Designing a minibinder against a DUF3325 domain-containing protein

The site on this DUF3325 domain-containing protein from Acetobacteraceae posed a mixed chemical problem. Its helices displayed aromatic and aliphatic side chains interspersed with polar ones, while its loops offered charges and exposed backbone. A binder had to cover nonpolar surface while compensating any polar groups it removed from water.

Target sequence: MSAFFLSALLLSVSAYIHTLSQDPAMRPANPIADQFWRGLSYLCLAGWVLIILRGFYDRHWADGLAALLGSFAVNWWFGHRGPKRTWPGISMLFGVVGLGLATYSFLYE

Starting binder, 83 residues: DNFFRDFFFGPGYEEDLSLEERRKIRKAKRKEAIKRVKEKIKNGIDSVREFLELLADIFYIINSAIGDILDDALEKAEKKAAQ

Modelled complex:
Amino acid sequence: MSAFFLSALLLSVSAYIHTLSQDPAMRPANPIADQFWRGLSYLCLAGWVLIILRGFYDRHWADGLAALLGSFAVNWWFGHRGPKRTWPGISMLFGVVGLGLATYSFLYE
Amino acid sequence: DNFFRDFFFGPGYEEDLSLEERRKIRKAKRKEAIKRVKEKIKNGIDSVREFLELLADIFYIINSAIGDILDDALEKAEKKAAQ
Repeated sequence: MSAFFLSALLLSVSAYIHTLSQDPAMRPANPIADQFWRGLSYLCLAGWVLIILRGFYDRHWADGLAALLGSFAVNWWFGHRGPKRTWPGISMLFGVVGLGLATYSFLYE
Repeated sequence: DNFFRDFFFGPGYEEDLSLEERRKIRKAKRKEAIKRVKEKIKNGIDSVREFLELLADIFYIINSAIGDILDDALEKAEKKAAQ
């Protein structure tokens, strides 16, 4: 699995989980963590948009389409399982790894 | 110590919600997100943060709609497999 595709999936999940966080039950108890997560998730969303656009513009269009469809499919899978108390941590982890993979893909793929 | 626990975990719900309850909540949140998008379009966007919030609301609306479609398809497939 290429860094391009994996980064797209990780960034989309990170951003999607954060969009579900308007429910206080799903936000980190630590206020510093909440601010960090909010900023990180906005970066992940912006990064996801850029990676998808790069897929269609600078790579084969099928790569962009697969990344887009895969992103929505994995987001559905997470949403289907329902909210979990681990979601802030998962979102942060996936976001950091996803941004790193996106940077790698941009520089070396 | 509780710092790392509080950093990476939320309080959660006291009990798991059913799929029907989660779909109800998802639809309600989607309606609220649509309302916020309409208000931001009508009133305008004053900052990069507001733009990112708009983008996040749109992202949620799309994911929520696709999630409803996929959940409905899965439910139908489960009913057919059980017959």

All structures and binding effects described here were inferred by computation, not observed.

The binder laid its third helix against the target's helices, while its first helix and the following loop formed backbone hydrogen bonds with the target. Each mutant was made from the template, the best design at that point, and replaced it only if predicted to bind better.

1. F59V shortened a side chain in the binder's third helix that had nestled among target Ser12, Ala15, Tyr16, Leu45 and Trp48. Its predicted effect on binding was strongly unfavorable. The mutant could not be placed reliably on the target, probably because valine was too small to fill the pocket.

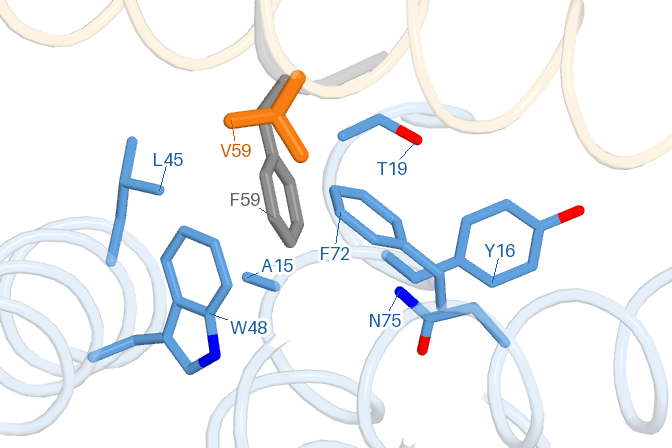
F59V is shown with the old side chain gray, the new one orange, and target residues, including Tyr16, Leu45 and Trp48, blue. The close-ups each come from a single predicted structure, whose polar contacts are dashed; only those that persist from model to model count as bonds in the text.

2. I66L moved the branch point of a third-helix side chain resting on target Phe72. Relative to the template, the modelled interaction was neither stronger nor weaker. Leucine still met Phe72, suggesting that either shape served.

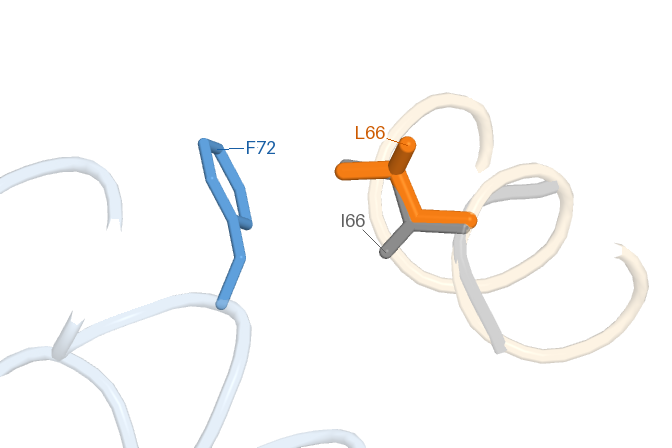
I66L is shown beside target Phe72.

3. F59L put leucine in place of the ring lodged between target Tyr16, Leu45 and Trp48. This mutant was predicted to be a weaker binder than the template, and no dependable binding arrangement emerged. Leucine cost less than valine, but hydrophobicity alone apparently could not replace a broad, flat ring.

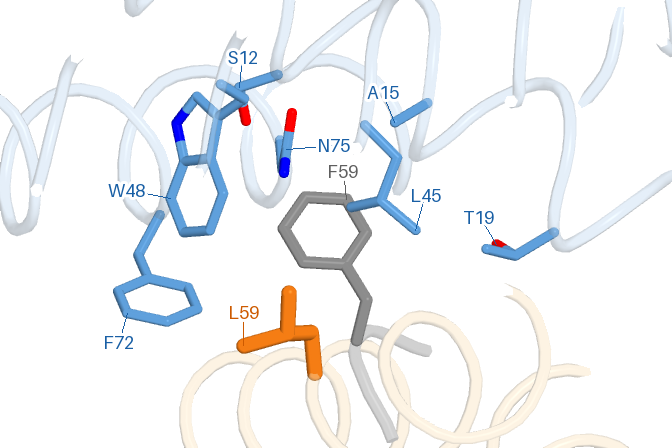
F59L is shown with target Ala15, Leu45 and Trp48.

4. L19P introduced proline into the binder's second helix, where leucine had touched target His80. The calculation suggested unchanged binding. Proline made no persistent contact, implying that the leucine had contributed little.

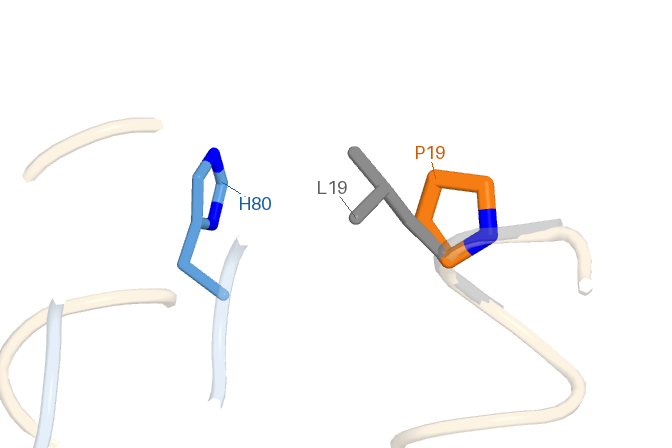
L19P is shown beside target His80.

5. Y13V replaced a binder loop tyrosine that hydrogen-bonded to target Asp23 and lay against Asp23, Ala25 and Pro83. The mutant was expected to bind much as the template did. Valine only grazed target Met26, and binder Arg22 lost its bond to the target His80 backbone. New contacts may have compensated, as binder Gly12 hydrogen-bonded to target Arg85 and binder Glu14 reached target Lys84.

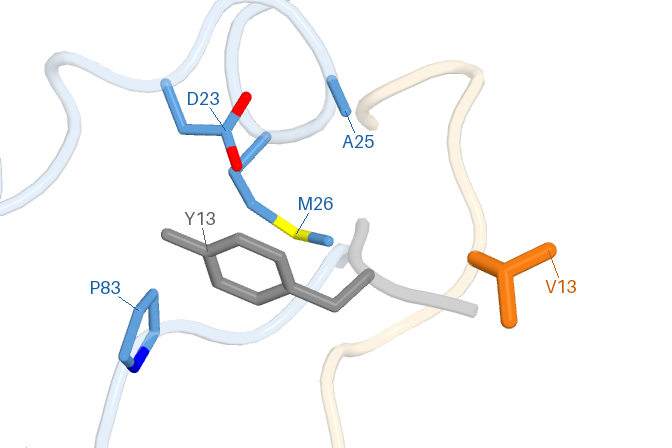
Y13V is shown with target Asp23, Ala25, Met26 and Pro83.

6. N63T altered a third-helix asparagine that fitted against target Tyr16, Phe72 and Asn75, hydrogen-bonding to the last. The computed verdict on binding was unfavorable. Threonine kept those neighbors but lost the hydrogen bond, probably because its hydroxyl could not reach as far as the amide.

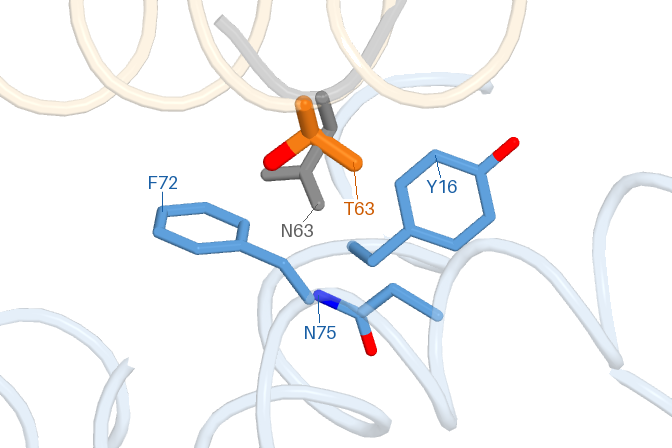
N63T is shown with target Tyr16, Phe72 and Asn75.

7. D57H/F59I changed two third-helix residues: Asp57, which had no lasting target contact, and Phe59, in the pocket beside target Trp48. Relative to the template, the predicted interaction was far weaker, and the complex had no well-defined geometry. Loss of the ring was the likely cause, given the earlier mutants at position 59, although a contribution from D57H could not be excluded.

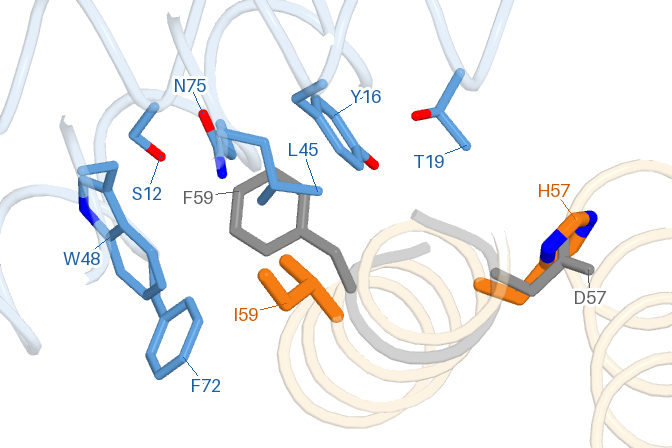
D57H/F59I is shown with target Tyr16, Leu45 and Trp48.

8. F7L removed a first-helix ring that leaned on target Ala33 and Met92. In predicted binding, the mutant was essentially no different from the template. Leucine kept target Ala33 and traded Met92 for Asn30, so this patch seemed not to require an aromatic partner.

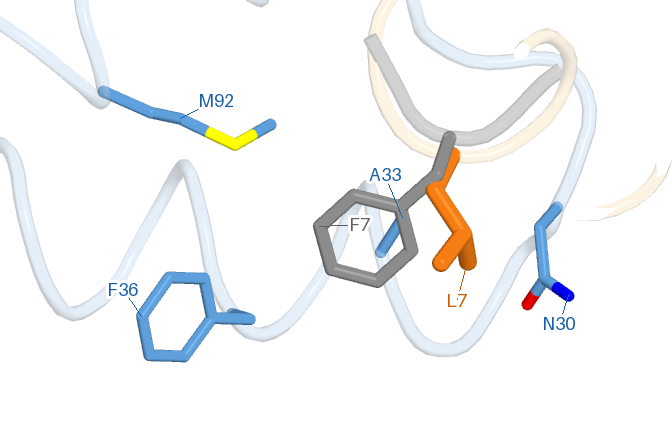
F7L is shown with target Asn30, Ala33, Phe36 and Met92.

9. A56S added a hydroxyl to a third-helix alanine that brushed target Thr19, Tyr42 and Leu45. Modelling suggested unchanged binding. Serine made the same light contacts, presumably being small enough to fit.

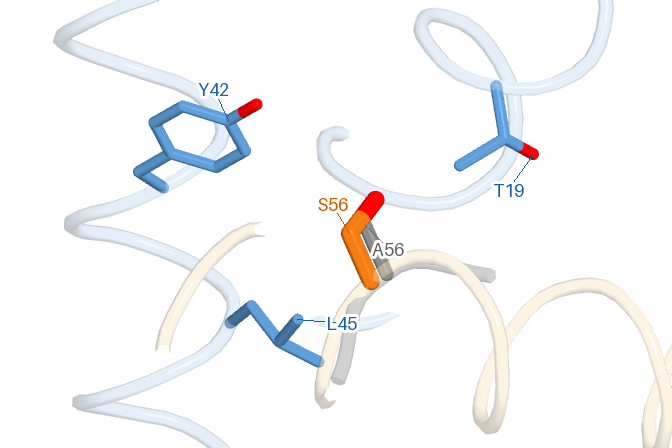
A56S is shown with target Thr19, Tyr42 and Leu45.

10. I62V trimmed a carbon from a third-helix side chain abutting target Phe72. The mutant was predicted to bind about as tightly as the template. Valine still reached the ring, so the extra carbon appeared dispensable.

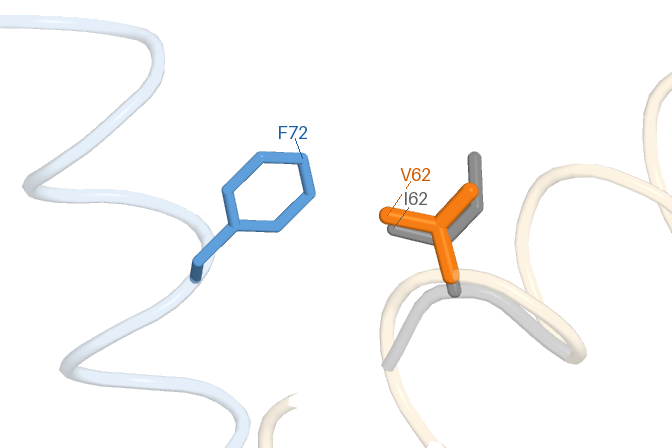
I62V is shown beside target Phe72.

11. R49N removed a third-helix positive charge lying close to target Arg38. The predicted effect on binding was neutral. Asparagine skimmed target Tyr42, and binder Lys29 gained contact with target Gln22. Any repulsion between the arginines had perhaps been mild, since flexible charged groups are readily screened by water.

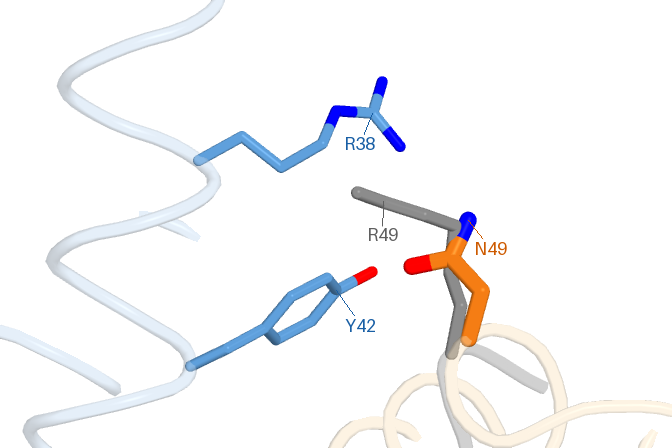
R49N is shown with target Arg38 and Tyr42.

12. E53Q neutralized the third-helix glutamate that formed a salt bridge with target Arg38. The computed interaction was neither stronger nor weaker than the template's. Glutamine only lightly touched target Tyr42, and the binder loop lost contacts with target Asp23 and Ala25. The bridge may have barely repaid the cost of desolvating its charges.

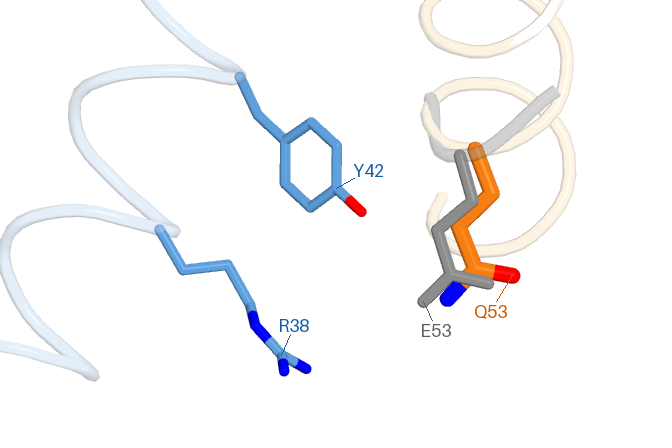
E53Q is shown with target Arg38 and Tyr42.

13. R5L/F8W changed the first helix, where Arg5 had no stable target partner and Phe8 covered target Gly89 and Met92, sharing a backbone hydrogen bond with Gly89. The mutant was comparable to the template in predicted binding. Leucine stayed unengaged and tryptophan reproduced the old contacts, so the larger ring seemed to add little. Binder Phe3 also met target Asn30, without evident benefit.

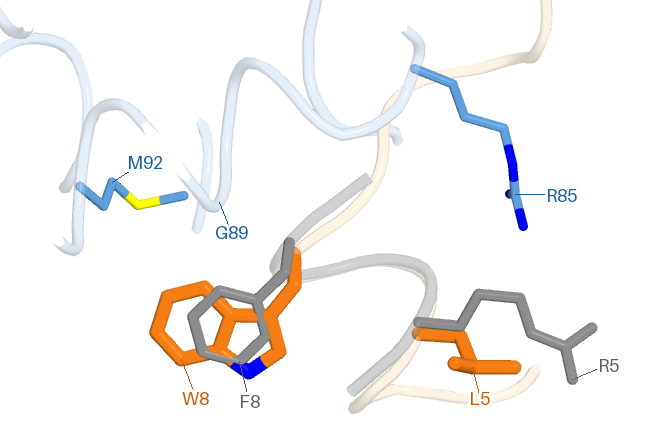
R5L/F8W is shown with target Arg85, Gly89 and Met92.

14. P11G replaced a binder loop proline that sat against target Ala25. The calculation suggested better binding, and this mutant became the template. Glycine formed backbone hydrogen bonds with target Ala25 and Arg27, although binder Tyr13 lost its bond to target Asp23 and its contact with Pro83. Glycine has the amide hydrogen that proline lacks and far more conformational freedom, which probably let the backbones pair.

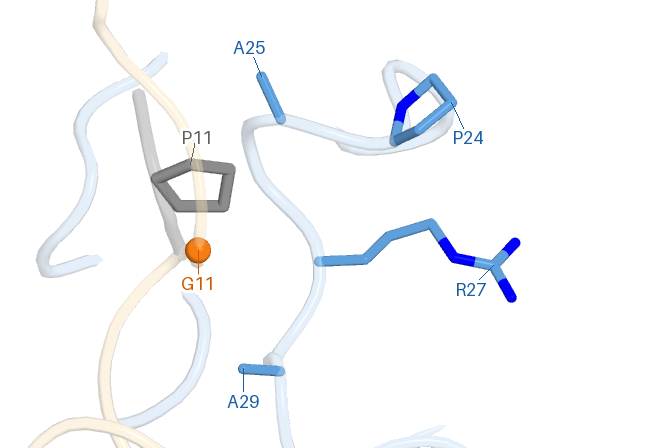
P11G is shown with target Pro24, Ala25, Arg27 and Ala29.

15. I66V shortened a third-helix isoleucine lying on target Phe72. The mutant was expected to bind like the new template. Valine preserved the contact, as leucine had, suggesting a loose requirement for an aliphatic group.

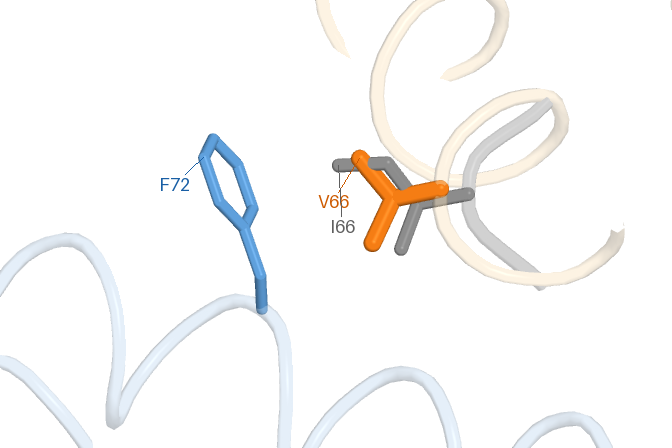
I66V is shown beside target Phe72.

16. K29N/Y60F changed second-helix Lys29, which grazed target Leu20 and Gln22, and third-helix Tyr60, which then rested on target Tyr16 and Thr19. The prediction for binding was favorable, and both mutations were carried forward. Asparagine settled against target Gln22, phenylalanine kept Thr19, and binder Arg26 gained contact with target Leu20 and a hydrogen bond to the Gly79 backbone. Removing the hydroxyl may have eased burial, or the shorter residue at 29 may have fitted better, but neither mutation was tested alone.

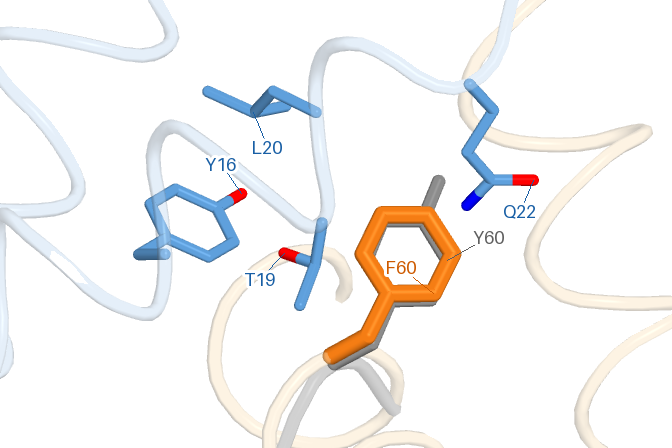
Y60F is shown with target Tyr16, Thr19, Leu20 and Gln22.

17. N63L substituted a similarly sized hydrocarbon for the binder amide that bonded to target Asn75 beside Tyr16 and Phe72. Relative to the template, the modelled interaction was much weaker, and no trustworthy placement was found. Together with the threonine mutant, this suggested that the position needed a hydrogen-bonding partner for Asn75 despite its aromatic surroundings.

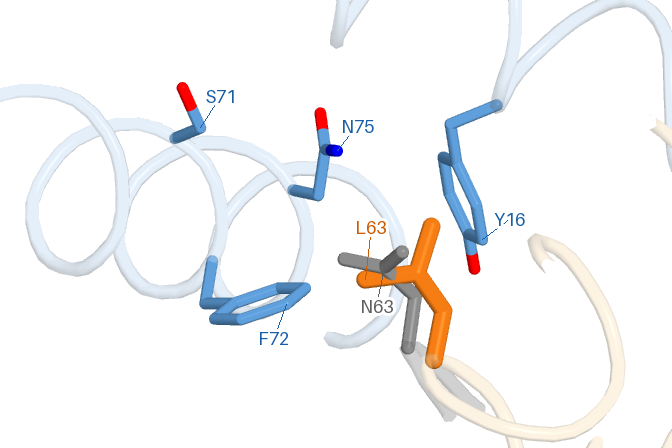
N63L is shown with target Tyr16, Ser71, Phe72 and Asn75.

18. R49L/F59H replaced binder Arg49, near target Arg38, and binder Phe59, in the pocket lined by target Ala15, Leu45 and Trp48. The mutant was predicted to be a weaker binder than the template. Leucine lay against target Tyr42, while histidine stayed in the pocket, hydrogen-bonding to target Ser12 but losing Ala15. Burying a smaller, more polar ring probably cost more than the bond returned, though the effect of R49L was not separated.

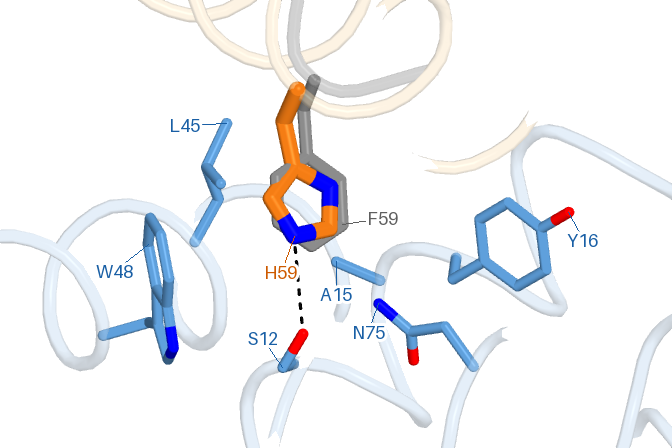
F59H is shown with target Ser12, Ala15, Tyr16, Leu45 and Trp48.

19. L19F enlarged the second-helix leucine that touched target His80. Modelling suggested better binding, and the mutation was kept. Phenylalanine also lay against His80. Binder Glu14 gained contact with target Met26 and binder Glu15 bonded to the target Arg85 backbone, while binder Arg22 released target His80 and Gly82. Since proline had lost the contact without penalty, the ring may have supplied something leucine lacked, either aromatic packing or a better-seated neighboring loop.

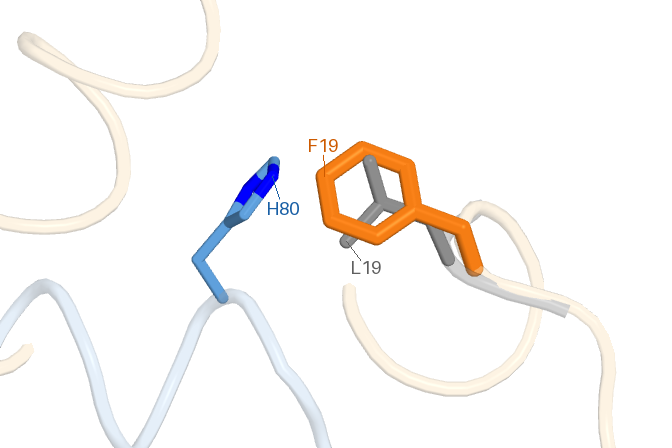
L19F is shown beside target His80.

The best design was P11G/L19F/K29N/Y60F. It had a confidently modelled interface and was predicted to bind far better than the starting binder.

Final sequence: DNFFRDFFFGGGYEEDLSFEERRKIRKANRKEAIKRVKEKIKNGIDSVREFLELLADIFFIINSAIGDILDDALEKAEKKAAQ

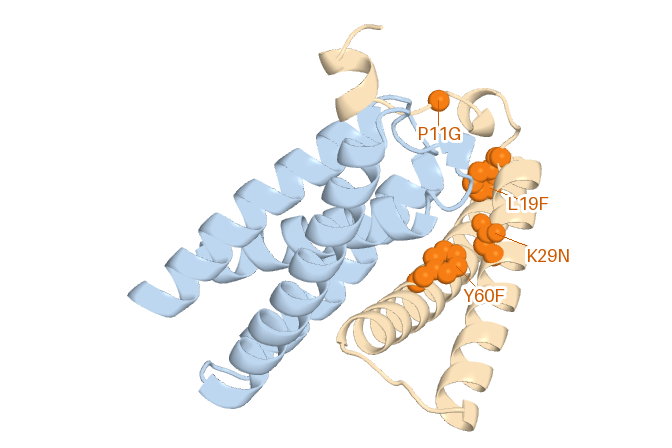
The final complex is shown with the target pale blue, the binder pale orange, and the side chains that differ from the start as orange spheres.

Above all, the predictions favored keeping two residues in the binder's third helix: Phe59, a large nonpolar ring for the pocket around target Tyr16, Leu45 and Trp48, and Asn63, an amide to pair with target Asn75. They also favored glycine at binder position 11, for backbone pairing with target Ala25, an aromatic ring at 19 against target His80, and the combination of Asn29 and Phe60 facing target Gln22 and Thr19.

Binder positions 7, 62 and 66 accepted the other hydrophobic residues tried, and removing the charge at 49 or 53 made little predicted difference. The choices to avoid were aliphatic residues, and probably histidine, at position 59, and any replacement at 63 that gave up the hydrogen bond.